Side-chain swaps in a minibinder against the arginine repressor

The target is the arginine repressor from Anaeromyxobacter sp.

Target sequence: MTHQRHRREVVARLLRARRIGTQEELLEALRAGGIEATQATLSRDLAQLGARRVSRPEGGTVYELPAGAAERDGLATLRGLVSEVASNASLVVIRTHPGSAPAIARAIDLAGLPDVLGTIAGDDTIFVAPAGELRARKLATRLADLLGAPVAGEGPAQ

Starting binder sequence: SKSAAELKREALAYVRAILRVAKEHPKHASPSFVKIFRALRKMLEKEPLERRRYRLAIRFLKRELRRLRRAVAS

Every structure and every change in binding described here is a computed prediction, not a measurement.

The first candidate changes the binder's glutamate 24 to lysine, phenylalanine 33 to aspartate and leucine 56 to arginine. In the starting design, our initial baseline, Leu56 rests on target residues Leu117 through Ile120, Phe33 grazes target Asn88 and Ser90, and Glu24 has no steady partner. Predicted status of these swaps: affinity greatly diminished versus the baseline. No reliable bound arrangement emerges. Forcing a charge onto a largely nonpolar patch at position 56 is a plausible cause.

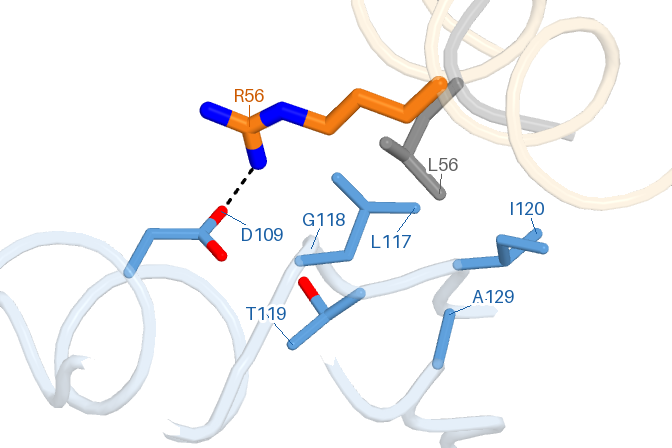
Leucine 56 to arginine near target Leu117 through Ile120, with the old side chain gray, the new one orange and target residues blue. These views use one predicted model apiece and draw its polar contacts as dashes; the discussion ignores those that don't recur across predictions.

The next candidate changes methionine 43 to isoleucine, arginine 53 to alanine and alanine 57 to leucine. Met43 covers target Ile120, Ala121, Gly122 and Phe127, and Ala57 also meets Ile120. Arg53 forms a salt bridge with target Asp109 and hydrogen-bonds to target Thr119. This trio versus the baseline: far weaker in predicted binding. The binder cannot be placed with confidence, perhaps because alanine supplies none of arginine's polar bonds.

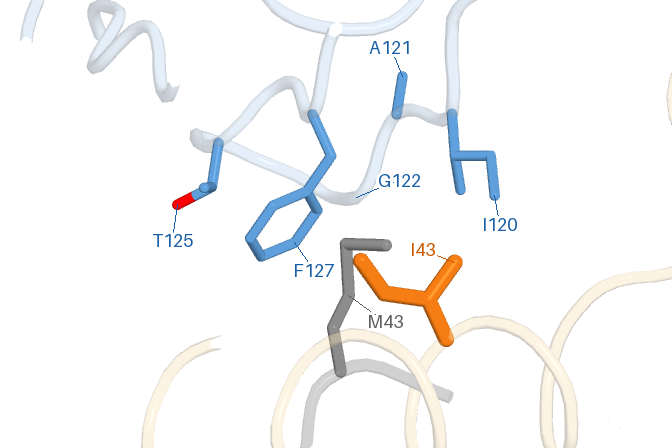
Methionine 43 to isoleucine, beside target Ile120, Ala121, Gly122 and Phe127.

Now take leucine 19 to lysine, glutamate 47 to phenylalanine and phenylalanine 60 to serine. Leu19 lacks a steady target contact, Glu47 meets target Gly122 and the Asp123 backbone, and Phe60 lies against target Leu91 and Ala129. The swaps are predicted to render the binder far less potent at binding. Its placement is again uncertain, and serine may be too small and polar for that hydrophobic surface.

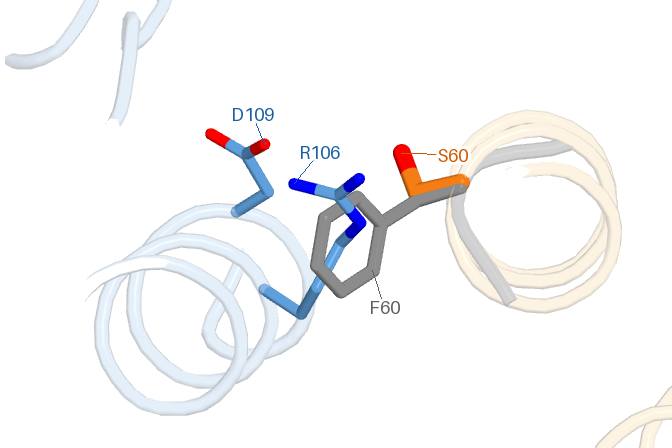
Phenylalanine 60 to serine, with the old binder overlaid on the new pose and target Arg106 and Asp109 drawn.

Consider alanine 39 to glutamate, arginine 53 to lysine and arginine 67 to glutamate. Ala39 touches target Phe127, Arg53 holds target Asp109 and Thr119, and Arg67 brushes target Ser90. The combination is a slight predicted gain for binding and becomes the baseline. Glu39 keeps the Phe127 contact and adds a salt bridge to target Arg95, Lys53 preserves arginine's interactions, and Glu67 has no steady partner. The new bridge may narrowly outweigh the lost bonds from binder Glu47 to target Asp123 and binder Arg52 to target Asp109.

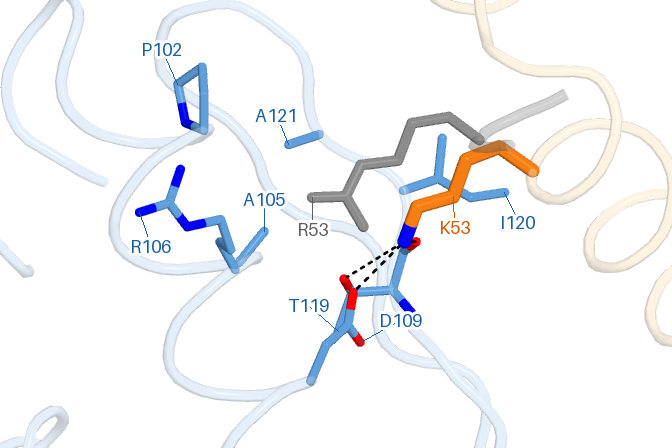
Arginine 53 to lysine, among target residues including Asp109, Thr119 and Ile120.

On this baseline come methionine 43 to threonine, phenylalanine 60 to tryptophan and glutamate 64 to asparagine. Met43 covers the target's Ile120 and Phe127 patch, Phe60 meets target Ser90, Leu91 and Ala129, and Glu64 hydrogen-bonds to Ser90. For the binder carrying these swaps, predicted association is disfavored relative to the baseline. The binder shifts, and Thr43 only skims the patch. Trp60 bonds to the Ser90 backbone but leaves Ala129, while Asn64 keeps its hydrogen bond. Reduced nonpolar packing is a likely cost.

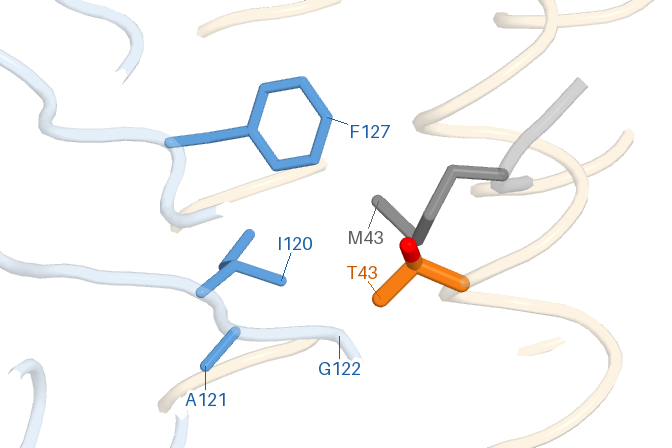
Methionine 43 to threonine, with target Ile120, Ala121, Gly122 and Phe127.

Another candidate combines leucine 19 to arginine, isoleucine 36 to phenylalanine and methionine 43 to valine. Leu19 has no steady partner, Ile36 touches target Asn88, Leu91, Val93 and Phe127, and Met43 occupies its usual patch. Predicted status of the set: affinity diminished versus the baseline. Arg19 stays unengaged and Phe36 keeps isoleucine's partners, but Val43 reaches only target Gly122, and binder Glu39 loses its salt bridge. Short, branched side chains at 43 seem to lack methionine's reach.

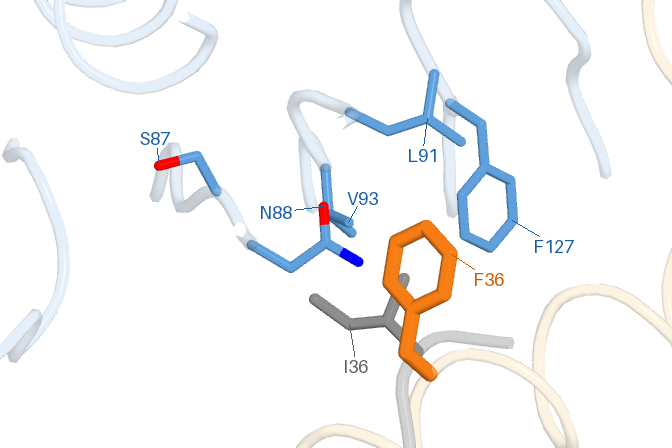
Isoleucine 36 to phenylalanine, near target Asn88, Leu91, Val93 and Phe127.

Next are serine 30 to phenylalanine, glutamate 47 to glutamine and phenylalanine 60 to methionine. Ser30 makes no lasting contact, Glu47 touches target Gly122, and Phe60 sits on target Ser90, Leu91 and Ala129. These swaps versus the baseline: about equivalent in predicted binding, so they are not kept. Phe30 finds target Gly155, Gln47 grazes target Ala121, and Met60 lies against target Leu91, Phe127 and Ala129. A flexible hydrophobic chain can apparently stand in for the ring, although other contact changes could mask a cost.

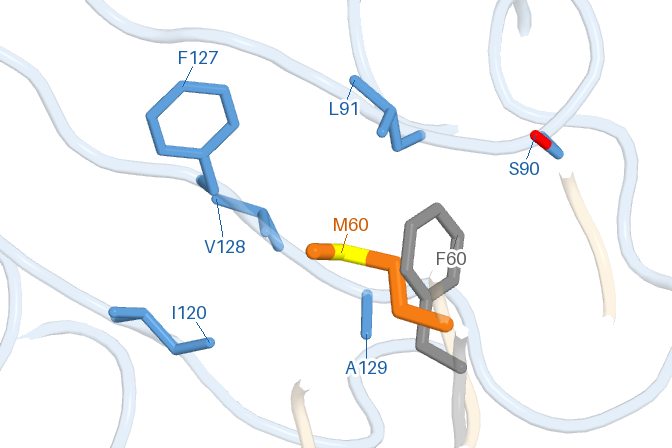
Phenylalanine 60 to methionine, beside target Leu91, Phe127 and Ala129.

Take glutamate 39 to arginine, leucine 40 to valine and arginine 63 to tyrosine. Glu39 pairs with target Arg95, Leu40 leans on target Phe127, and Arg63 hydrogen-bonds to the backbone of target Pro130. Together the swaps are expected to render the binder far less potent at binding. No dependable complex is obtained. One reasonable suspect is repulsion, since a positive side chain now replaces the partner of Arg95.

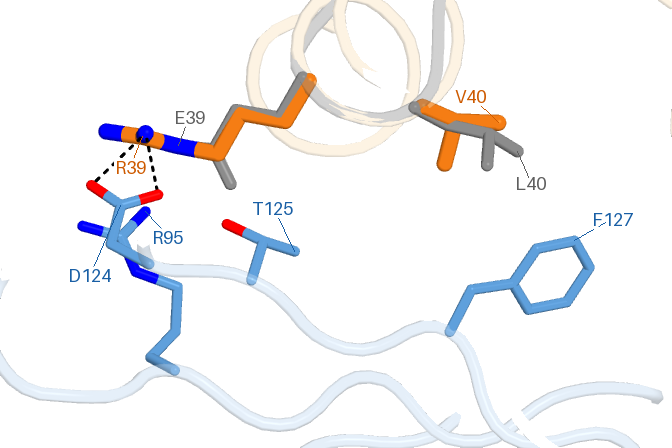
Glutamate 39 to arginine and leucine 40 to valine, with the old binder overlaid on the new pose and target Arg95 and Phe127 drawn.

The following candidate has arginine 9 to glutamate, phenylalanine 33 to tyrosine and lysine 53 to glycine. Arg9 has no steady partner, Phe33 brushes target Asn88 and Ser90, and Lys53 bonds to target Asp109 and Thr119. This set is a predicted loss for binding. Positions 9 and 33 behave as before, while Gly53 gives up all of lysine's contacts. That probably explains the loss, and glycine may also loosen the helix.

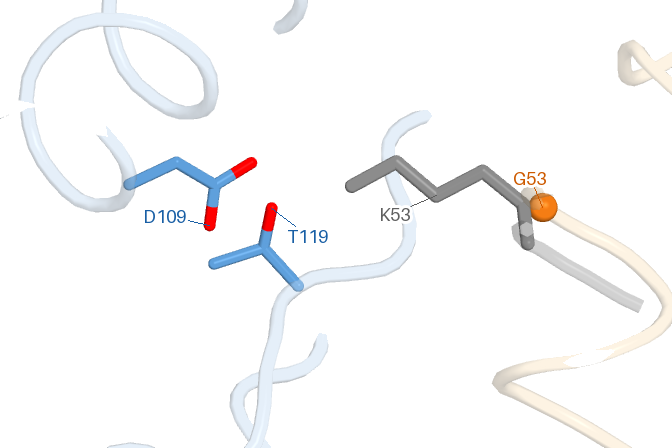
Lysine 53 to glycine, with target Asp109 and Thr119.

Now consider isoleucine 36 to aspartate, proline 48 to asparagine and arginine 70 to glutamate. Only Ile36 steadily touches the target, at Asn88, Leu91, Val93 and Phe127. For the binder carrying these swaps, predicted association is strongly favored over the baseline, and all three are carried forward. Asp36 hydrogen-bonds to Asn88 and still touches Val93, while Asn48 and Glu70 remain unengaged. Binder Phe33 settles onto target Ser90. A small polar group may suit the Asn88 loop, and its charge may offset binder Lys35, now close to the likewise positive target Arg95. The share owed to each swap is unknown.

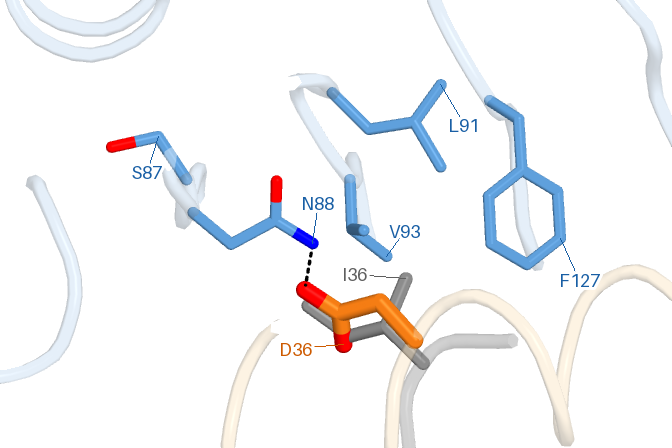
Isoleucine 36 to aspartate, near target Asn88, Leu91 and Val93.

Then come glutamate 39 to methionine, glutamate 47 to leucine and lysine 53 to arginine. Glu39 engages target Arg95 and Phe127, Glu47 skims target Gly122, and Lys53 holds target Asp109 and Thr119. Predicted status of this candidate: affinity greatly diminished versus the baseline. Met39 keeps Phe127 but cannot form the salt bridge, Leu47 makes only glancing contact, and Arg53 retains the polar bonds. The missing charge pair with Arg95 is the likeliest explanation.

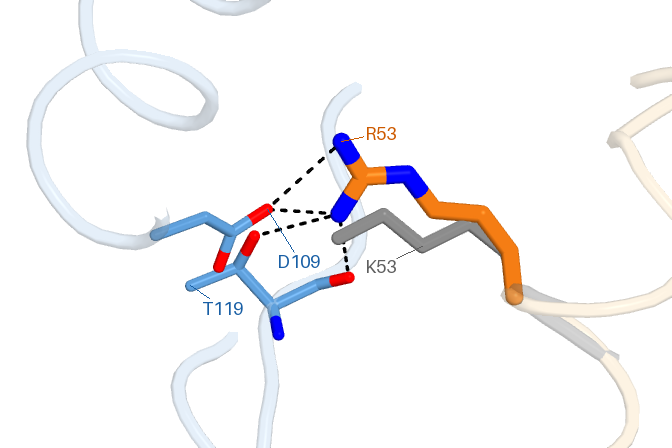
Lysine 53 to arginine near target Asp109 and Thr119, with the old binder overlaid on the new pose.

Another candidate changes alanine 13 to glycine, proline 31 to lysine and arginine 41 to glutamate. None of the old residues steadily touches the target. These swaps versus the baseline: slightly stronger in predicted binding, making this the new baseline. The replacements find no steady partners either, so the contacts do not explain the gain.

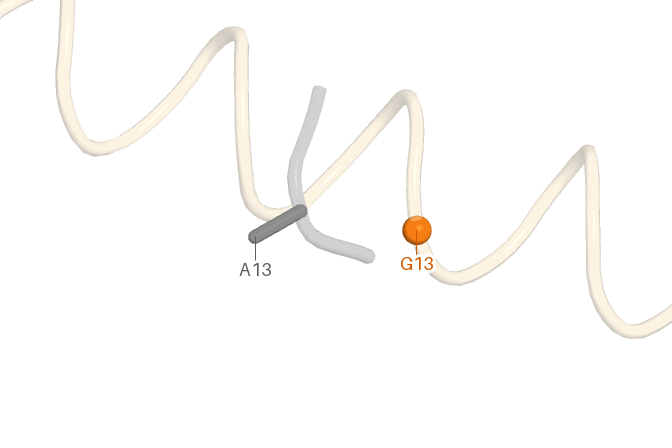
Alanine 13 to glycine, with no target residue near enough to draw.

Next take aspartate 36 to methionine, glutamate 39 to valine and lysine 53 to glycine. Asp36 bonds to target Asn88, Glu39 to target Arg95, and Lys53 to target Asp109 and Thr119. The swaps are computed to render the binder far less potent at binding. No trustworthy placement is found, probably because none of the replacements can make those side-chain bonds.

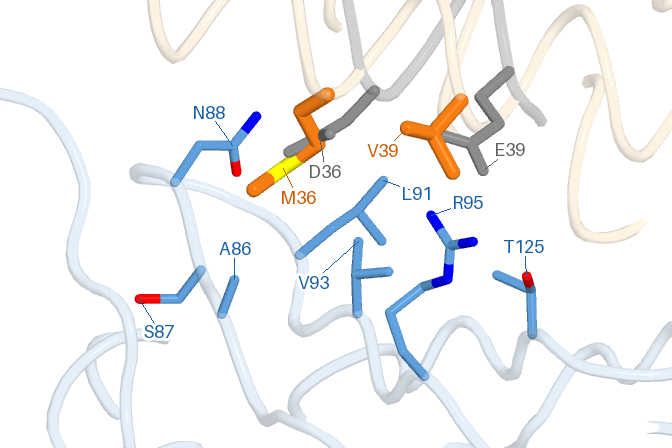
Aspartate 36 to methionine and glutamate 39 to valine, with target Asn88, Val93 and Arg95.

Consider lysine 53 to asparagine, leucine 56 to tyrosine and phenylalanine 60 to tryptophan. Lys53 holds target Asp109 and Thr119, Leu56 lies along target Leu117 through Thr119, and Phe60 covers target Leu91 and Ala129. The combination is a large predicted loss for binding. Asn53 and Tyr56 only graze the target, and binder Glu39 loses its salt bridge, although Trp60 adds target Ile120 and the Ser90 backbone. Asparagine is uncharged and probably too short, and the larger rings may disturb the fit.

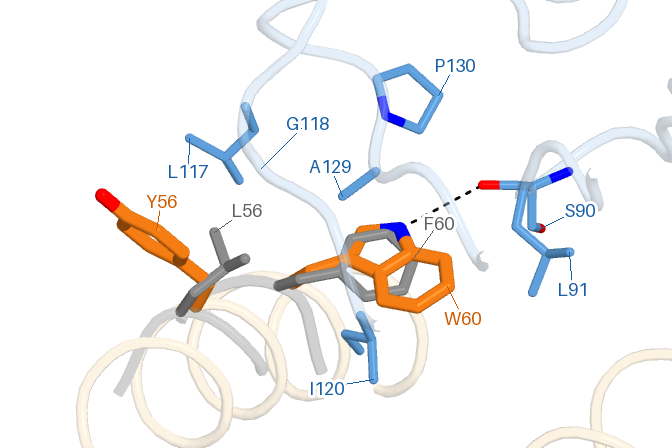
Phenylalanine 60 to tryptophan and leucine 56 to tyrosine, near target Ser90, Leu91, Leu117 and Ala129.

Now take leucine 40 to phenylalanine, glutamate 47 to asparagine and arginine 63 to tyrosine. Leu40 touches target Phe127, Glu47 brushes target Gly122, and Arg63 bonds to the target's Pro130 backbone. For the binder carrying these swaps, predicted association is strongly disfavored relative to the baseline. Phe40 adds target Ile120, Asn47 has no steady partner, and Tyr63 trades the backbone bond for contact with target Ser90. The binder shifts and its Asp36 loses target Asn88, suggesting that the new packing does not repay the lost hydrogen bonds.

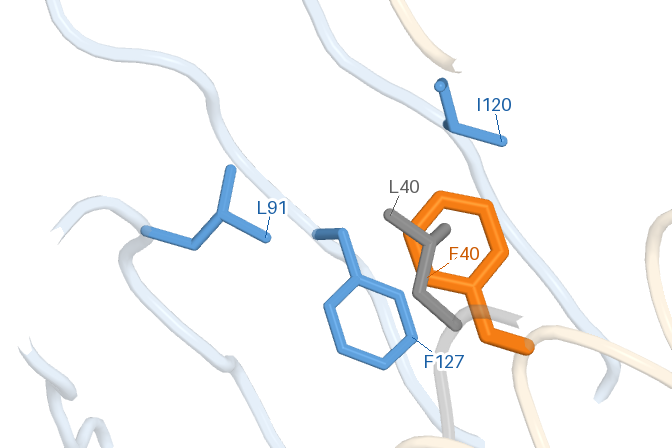
Leucine 40 to phenylalanine, beside target Leu91, Ile120 and Phe127.

The best design overall is the twelfth candidate, which has a confidently modelled interface and is predicted to bind far better than the start. Its accumulated swaps give it Gly13, Lys31, Asp36, Glu39, Glu41, Asn48, Lys53, Glu67 and Glu70.

Final binder sequence: SKSAAELKREALGYVRAILRVAKEHPKHASKSFVKDFRELEKMLEKENLERRKYRLAIRFLKRELRELREAVAS

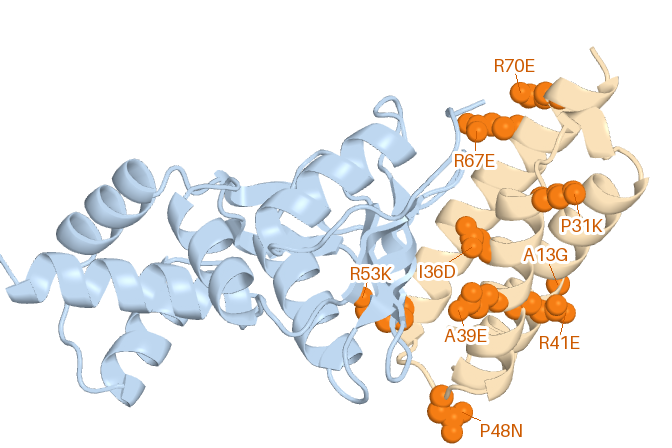
The final complex, with the target pale blue, the binder pale orange and side chains that differ from the start as orange spheres.

The predictions favor a binder whose second and third helices combine nonpolar packing on the target's strands with well-placed polar partners. Because swaps always come in groups, each preference is an inference. The favored polar residues are aspartate at binder position 36 for target Asn88, glutamate at 39 for target Arg95, lysine or perhaps arginine at 53 for target Asp109 and Thr119, and arginine at 63 for the target's Pro130 backbone.

For packing, the predictions favor leucine at 40 against target Phe127, a long, flexible methionine at 43 across target Ile120 to Gly122, leucine at 56 along target Leu117 to Thr119, and phenylalanine or possibly methionine at 60 on target Leu91 and Ala129. They disfavor neutral or positive residues at 39, short branched ones at 43, short uncharged ones at 53, charge or extra bulk at 56, and serine or tryptophan at 60.